The target is a cystatin domain-containing protein from the fish genus Oryzias. The site considered here consists of a short stretch of strand and a long loop, with a mixture of charged, polar and nonpolar side chains.

Target sequence: MSTMTWKLAFPFLAVLLAVGFGLDPEGFELVAANDPEVQTALTFAMDEYNKASSDIYLYKVTKVIRVQRKVGYQYTLTVIIARTLCKKGSVPDWCPVFMDPDKAKSYQCKFVVHNNGWLGRWVMVEQRCS

Starting binder, a nanobody: QVQLVESGGGLVQAGGSLRLSCTASGRTSNIRGTAWFRQAPGKEREFLATVSWSSGSTYYMDSVKGRFTISRDKGKNTVYLQMDSLKPEDTAVYYCTAAEPFSLTFAYWGQGTQVTVSS

Numbering runs sequentially along each chain and follows no antibody scheme. All structures are predicted, and every outcome is computed from them rather than measured. Each round tests replacements in the template, the best design so far, and only improvements carry forward.

## Round 1: Y59R

Binder Tyr59, in CDR2, rests against target Leu85. Y59R brings a loss of predicted affinity. The variant has no reliable placement on the target; a flexible cation probably cannot reproduce the fit of tyrosine.

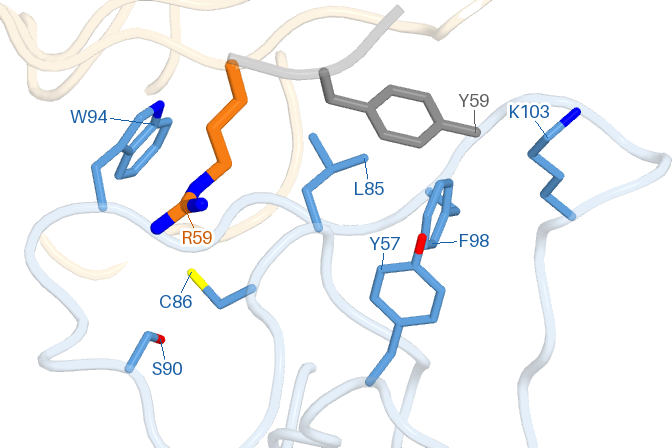
Y59R, with the old side chain gray, the new one orange, and target residues including Leu85 and Trp94 blue. Here and below, any dashes link polar atoms that lie close in one sampled model; the description keeps to bonds found in a majority of the models.

## Round 2: R32G

Arg32, in CDR1, only grazes target Trp94. The computed verdict on R32G is a greatly improved binder, which becomes the template.

Gly32 has no lasting contact, but CDR2 engages differently. Binder Ser57 and Tyr59 gain hydrogen bonds to the target backbone at Asp93 and Lys87, respectively, while binder Ser52 loses its bond to Asp93. Removing a long, charged side chain may let the nanobody settle better against the loop.

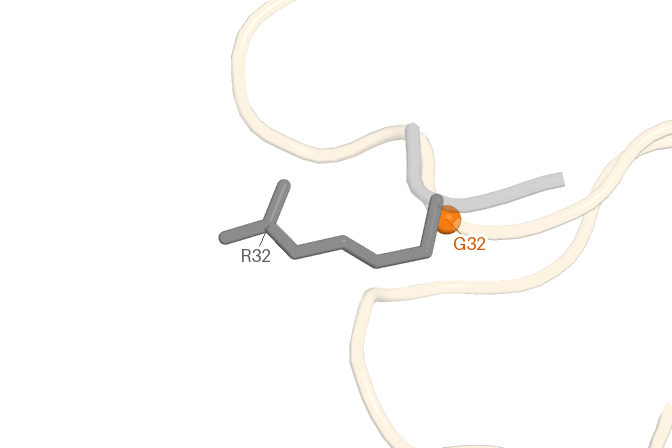
R32G, with the old binder laid onto the new pose and no target residue near enough to draw.

## Round 3: F102Y

Phe102, in CDR3, has no consistent partner on the target. The F102Y variant is predicted to bind about as strongly as the template and is not kept. Tyrosine finds no partner either, which likely explains the indifference.

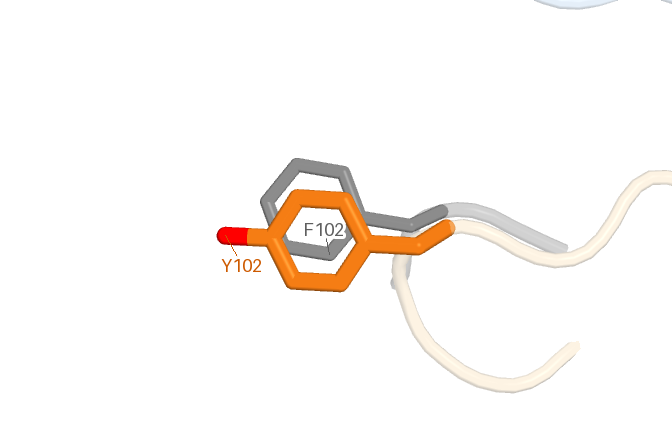
F102Y, with no target residue close enough to show.

## Round 4: S52K, Y59F, L104R

In CDR2, Ser52 brushes target Asp93 and Trp94, while Tyr59 lies against target Cys86 and Pro92 and bonds to Lys87. In CDR3, Leu104 nestles among target Lys60, Thr62, Trp94 and Val97, sharing a backbone hydrogen bond with the last.

The modelled consequence for complex formation is a large loss. No dependable pose emerges. Two well-engaged side chains change and two positive charges arrive, so the blame cannot be apportioned.

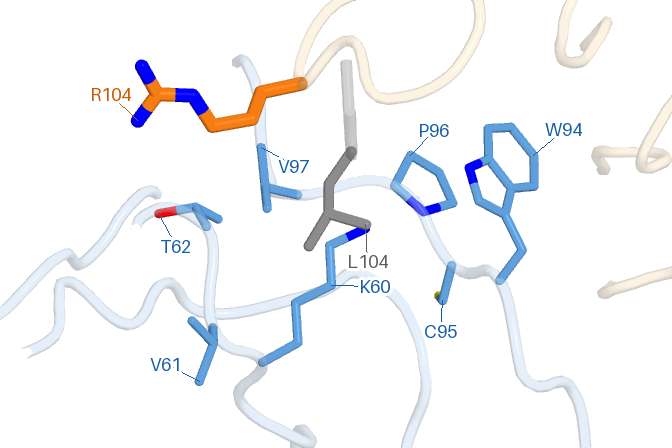
L104R beside target Lys60, Thr62, Trp94 and Val97.

## Round 5: S57R, Y59L, L104M

Binder Ser57 touches target Asp93 and bonds to its backbone; binder Tyr59 and Leu104 hold the contacts just described. Together, the replacements cause a large loss of predicted affinity. The variant's placement is uncertain. Losing two CDR2 hydroxyl groups may matter, although no replacement is tested alone.

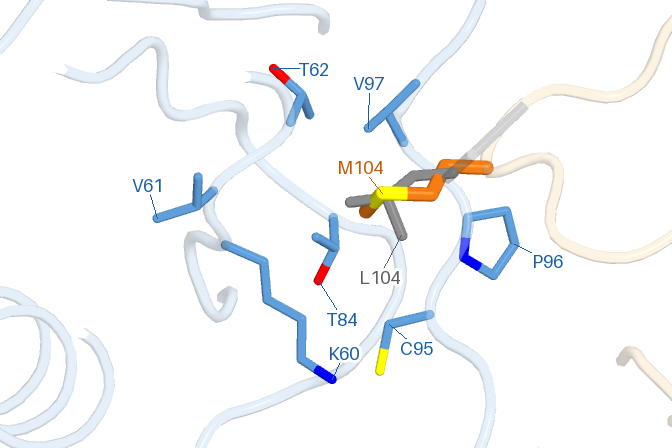
L104M beside target Lys60, Thr62, Pro96 and Val97.

## Round 6: T34V, A99G, P101D

Thr34, in CDR1, skims target Trp94. In CDR3, Ala99 presses on that tryptophan, and Pro101 has no stable contact. The predicted verdict is an improved binder, and all three replacements enter the template.

Each new residue touches Trp94 only lightly. The backbone of binder Glu100 now hydrogen-bonds to it in place of binder Ser103, and binder Thr50 meets target Pro96. Glycine may make room for the indole ring, but the gain belongs to the combination.

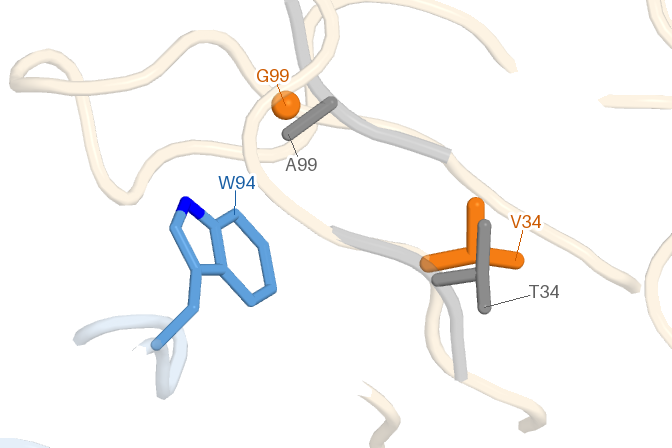
A99G and T34V near target Trp94.

## Round 7: G99S

Binder Gly99 makes marginal contact with target Trp94. The G99S variant is expected to bind less strongly than the template.

Serine both touches and hydrogen-bonds to Trp94, and framework Glu44 gains a salt bridge to target Lys103, yet the backbone bond from binder Glu100 disappears. Even a small side chain seems to disturb the seating of the tryptophan, outweighing the added contacts.

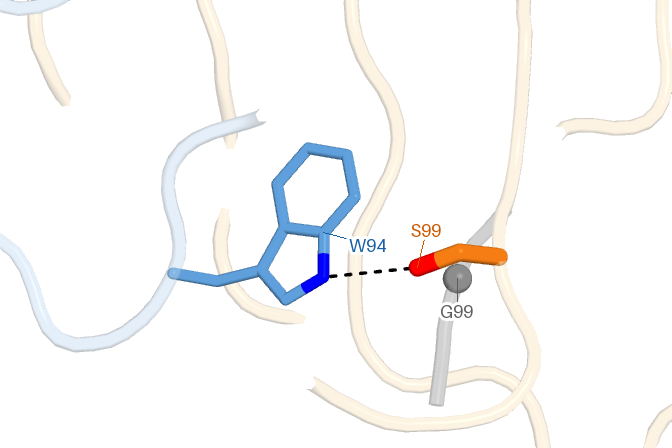
G99S beside target Trp94.

## Round 8: L104N

Binder Leu104 spans the target's strand, at Lys60 and Thr62, and its loop, at Trp94 and Val97. For complex formation, L104N means a predicted loss. Asparagine retains only the Thr62 contact, and the backbone bond to Val97 is gone. A shorter, polar amide probably suits these nonpolar surfaces poorly.

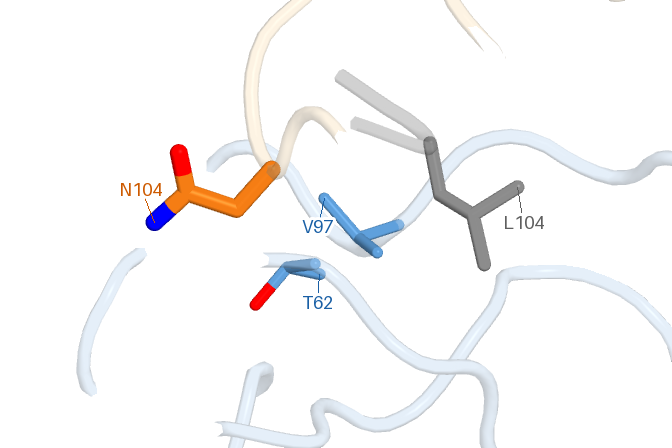
L104N near target Thr62 and Val97, with the old binder laid onto the new pose.

## Round 9: G99W

Binder Gly99, scarcely touching target Trp94, receives the largest side chain. Predicted affinity falls steeply. The two tryptophans meet, but binder Glu100 and Ser57 lose their hydrogen bonds to the loop, and binder Thr50 leaves target Pro96. The added bulk appears to displace the loop.

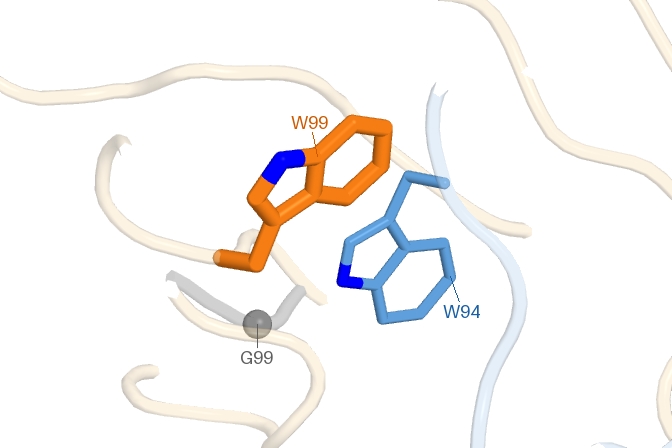
G99W beside target Trp94.

## Round 10: Y59R

Y59R returns in a template where binder Tyr59 contacts target Cys86 and Pro92 and bonds to the Lys87 backbone. The computed verdict is a severely impaired binder. Again no convincing pose is found, suggesting that arginine cannot stand in for the ring and its hydroxyl.

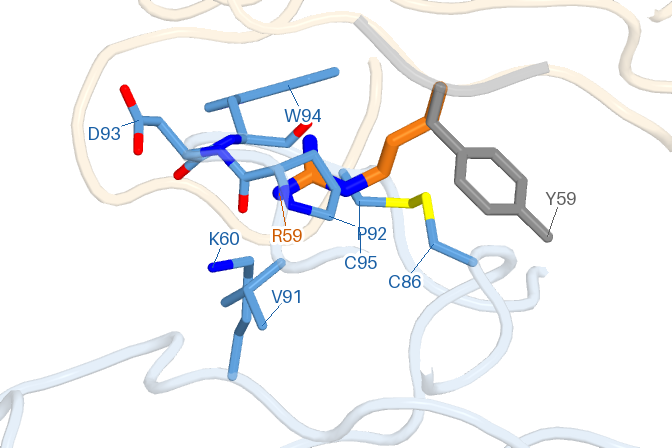
Y59R laid onto the earlier design's pose, near target Cys86, Pro92 and Asp93.

## Round 11: F102Y

Binder Phe102 now brushes target Thr62 and Lys63. The F102Y variant is modelled as binding about as strongly as the template, which stands. Tyrosine adds only glancing contacts with target Gln39 and Val61, consistent with a position at the rim.

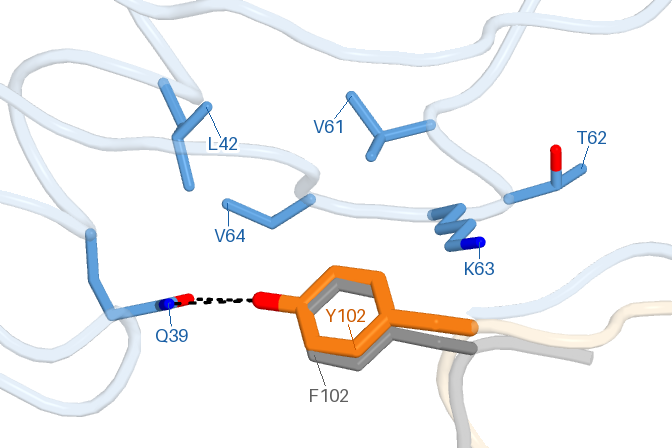
F102Y near target Gln39, Val61, Thr62 and Lys63.

## Round 12: G32T

Binder Gly32 lies just within reach of target Trp94 in this template. G32T makes no appreciable difference to predicted complex formation and is not adopted. Threonine hydrogen-bonds to Trp94, perhaps offsetting the loss of the binder's Glu100 bond and Thr50 packing. Glycine itself therefore seems inessential here.

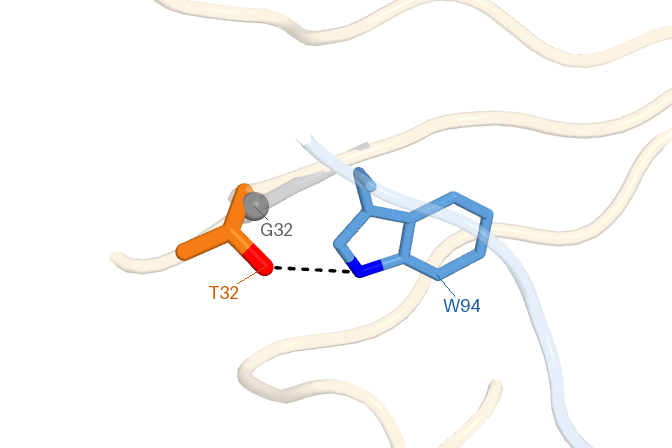
G32T beside target Trp94, with the old binder laid onto the new pose.

## Round 13: G33Y

Gly33, in CDR1, also grazes target Trp94. G33Y produces a large loss of computed affinity. The variant cannot be placed with confidence; a plausible cause is that the new ring claims space the target loop needs.

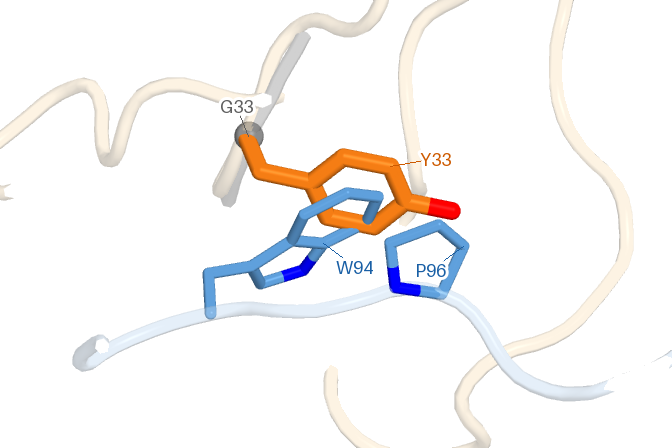
G33Y laid onto the earlier design's pose, near target Trp94 and Pro96.

## Round 14: S57A, G99A, T105S

Binder Ser57 bonds to the backbone of target Asp93, while Gly99 and Thr105, in CDR3, lightly touch target Trp94 and Val97, respectively. The predicted verdict is a greatly impaired binder.

Ala57 loses the bond, Ala99 presses on Trp94, and Ser105 still only skims Val97. Binder Glu100 also loses its bond, and binder Tyr59 leaves target Pro92. The missing hydroxyl and added methyl may both contribute, though their effects are not separated.

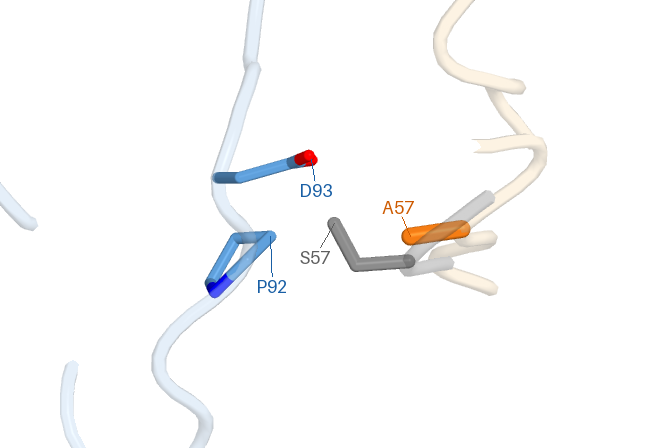
S57A near target Pro92 and Asp93.

## Round 15: Y59A

Binder Tyr59 combines packing against target Cys86 and Pro92 with a bond to the Lys87 backbone. The Y59A variant is predicted to bind far less strongly than the template. Alanine keeps both packing partners but lacks the bond, implying that the ring's surface, its hydroxyl, or both are needed.

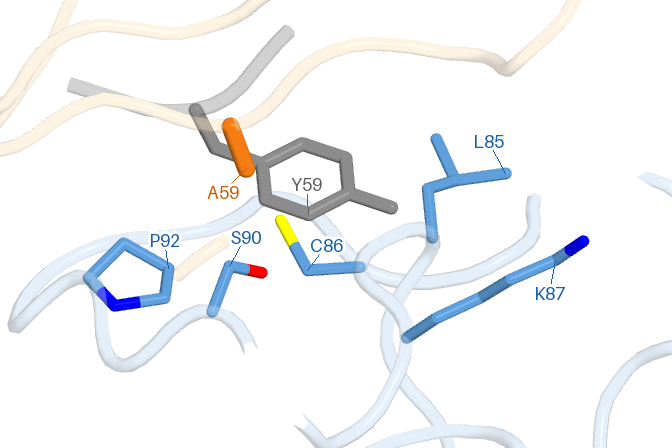
Y59A near target Cys86, Lys87 and Pro92.

## Round 16: Y59W

A larger aromatic replaces binder Tyr59 beside target Cys86, Lys87 and Pro92. The computed effect on complex formation is a large loss. The binder shifts, Trp59 meets target Leu85 and Phe98 instead, and the bonds to the target backbone at Lys87 and Asp93 vanish. Aromatic character alone appears insufficient.

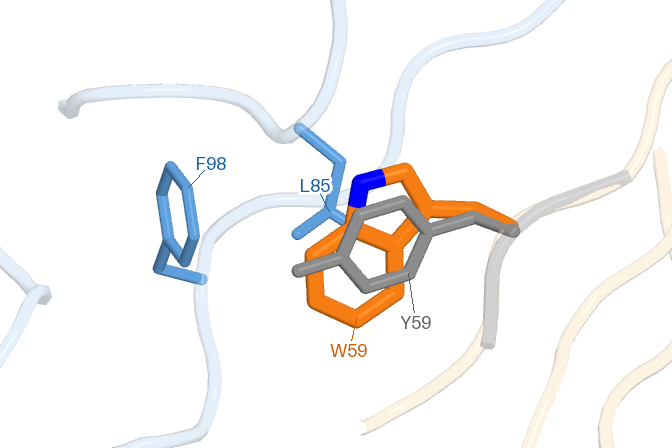
Y59W near target Leu85 and Phe98, with the old binder laid onto the new pose.

## Round 17: F106P

Phe106, in CDR3, lies against target Leu85, Pro96 and Met99. F106P yields a gain in predicted affinity and joins the template. Proline keeps only the Pro96 and Met99 contacts, so packing does not explain the gain. Its constrained backbone may favor the bound shape of CDR3.

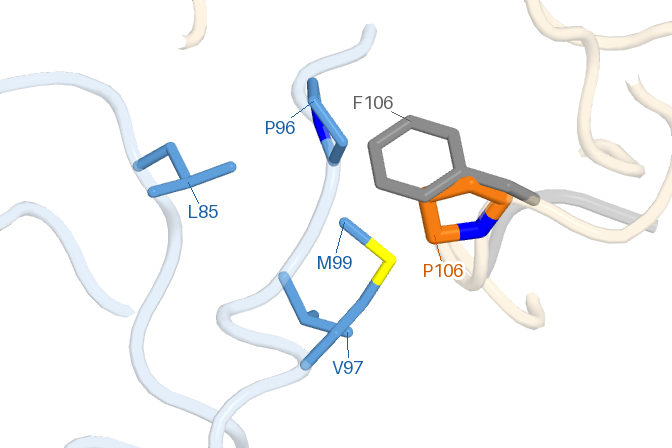
F106P among target Leu85, Pro96, Val97 and Met99.

## Round 18: G33F

Binder Gly33 has only faint contact with target Trp94. The modelled verdict on G33F is a severely impaired binder. Phenylalanine lies against Trp94, but binder Ala35, Phe37 and Phe47 lose target Pro96, Leu85 and Cys86, respectively. As with tyrosine, bulk here probably unseats the loop.

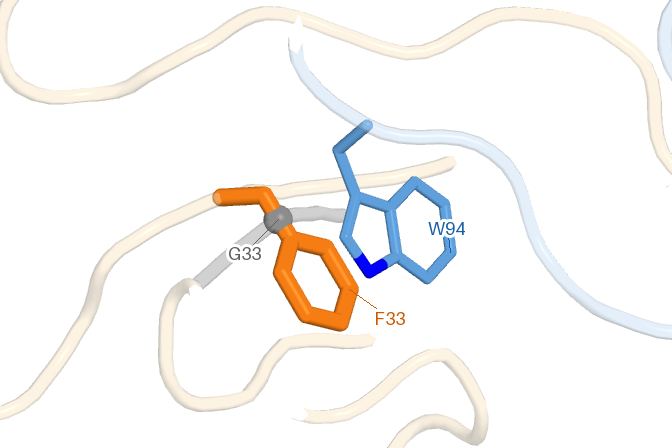
G33F beside target Trp94.

## What the target asks of a binder

The best design is the template from round 17, carrying R32G, T34V, A99G, P101D and F106P. It is predicted to bind far better than the starting nanobody, with a confidently modelled interface.

Final sequence: QVQLVESGGGLVQAGGSLRLSCTASGRTSNIGGVAWFRQAPGKEREFLATVSWSSGSTYYMDSVKGRFTISRDKGKNTVYLQMDSLKPEDTAVYYCTAGEDFSLTPAYWGQGTQVTVSS

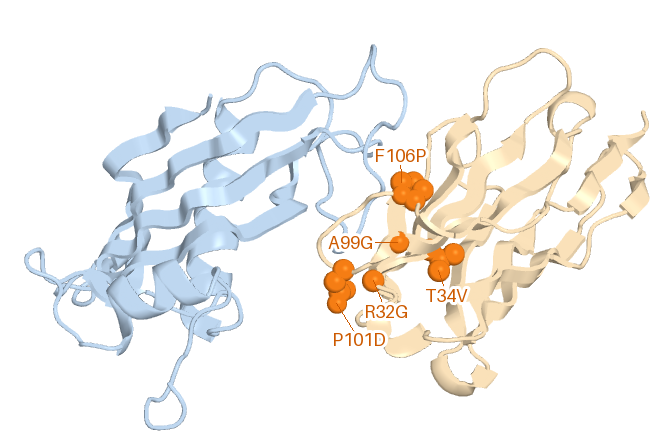
The final complex, with the target pale blue, the binder pale orange, and side chains that differ from the start as orange spheres.

The predictions favor a binder that hydrogen-bonds to the target loop and covers its nonpolar surface. Binder position 59 calls for tyrosine, which meets target Cys86, Pro92 and the Lys87 backbone. Leucine suits position 104, bridging strand and loop. Binder Ser55 and Ser57 offer hydroxyls to target Asp93, although neither is tested alone. Proline is preferred to phenylalanine at 106, where it joins framework Phe37, Phe47 and Trp109 in covering target Leu85, Pro96 and Met99.

Around target Trp94, the predictions favor room: glycine at binder positions 33 and 99, and glycine or threonine at 32. They disfavor arginine at 32, aromatic rings at 33, added bulk at 99, a short polar residue at 104, and every tested substitute for Tyr59, even when the newcomer makes contacts of its own.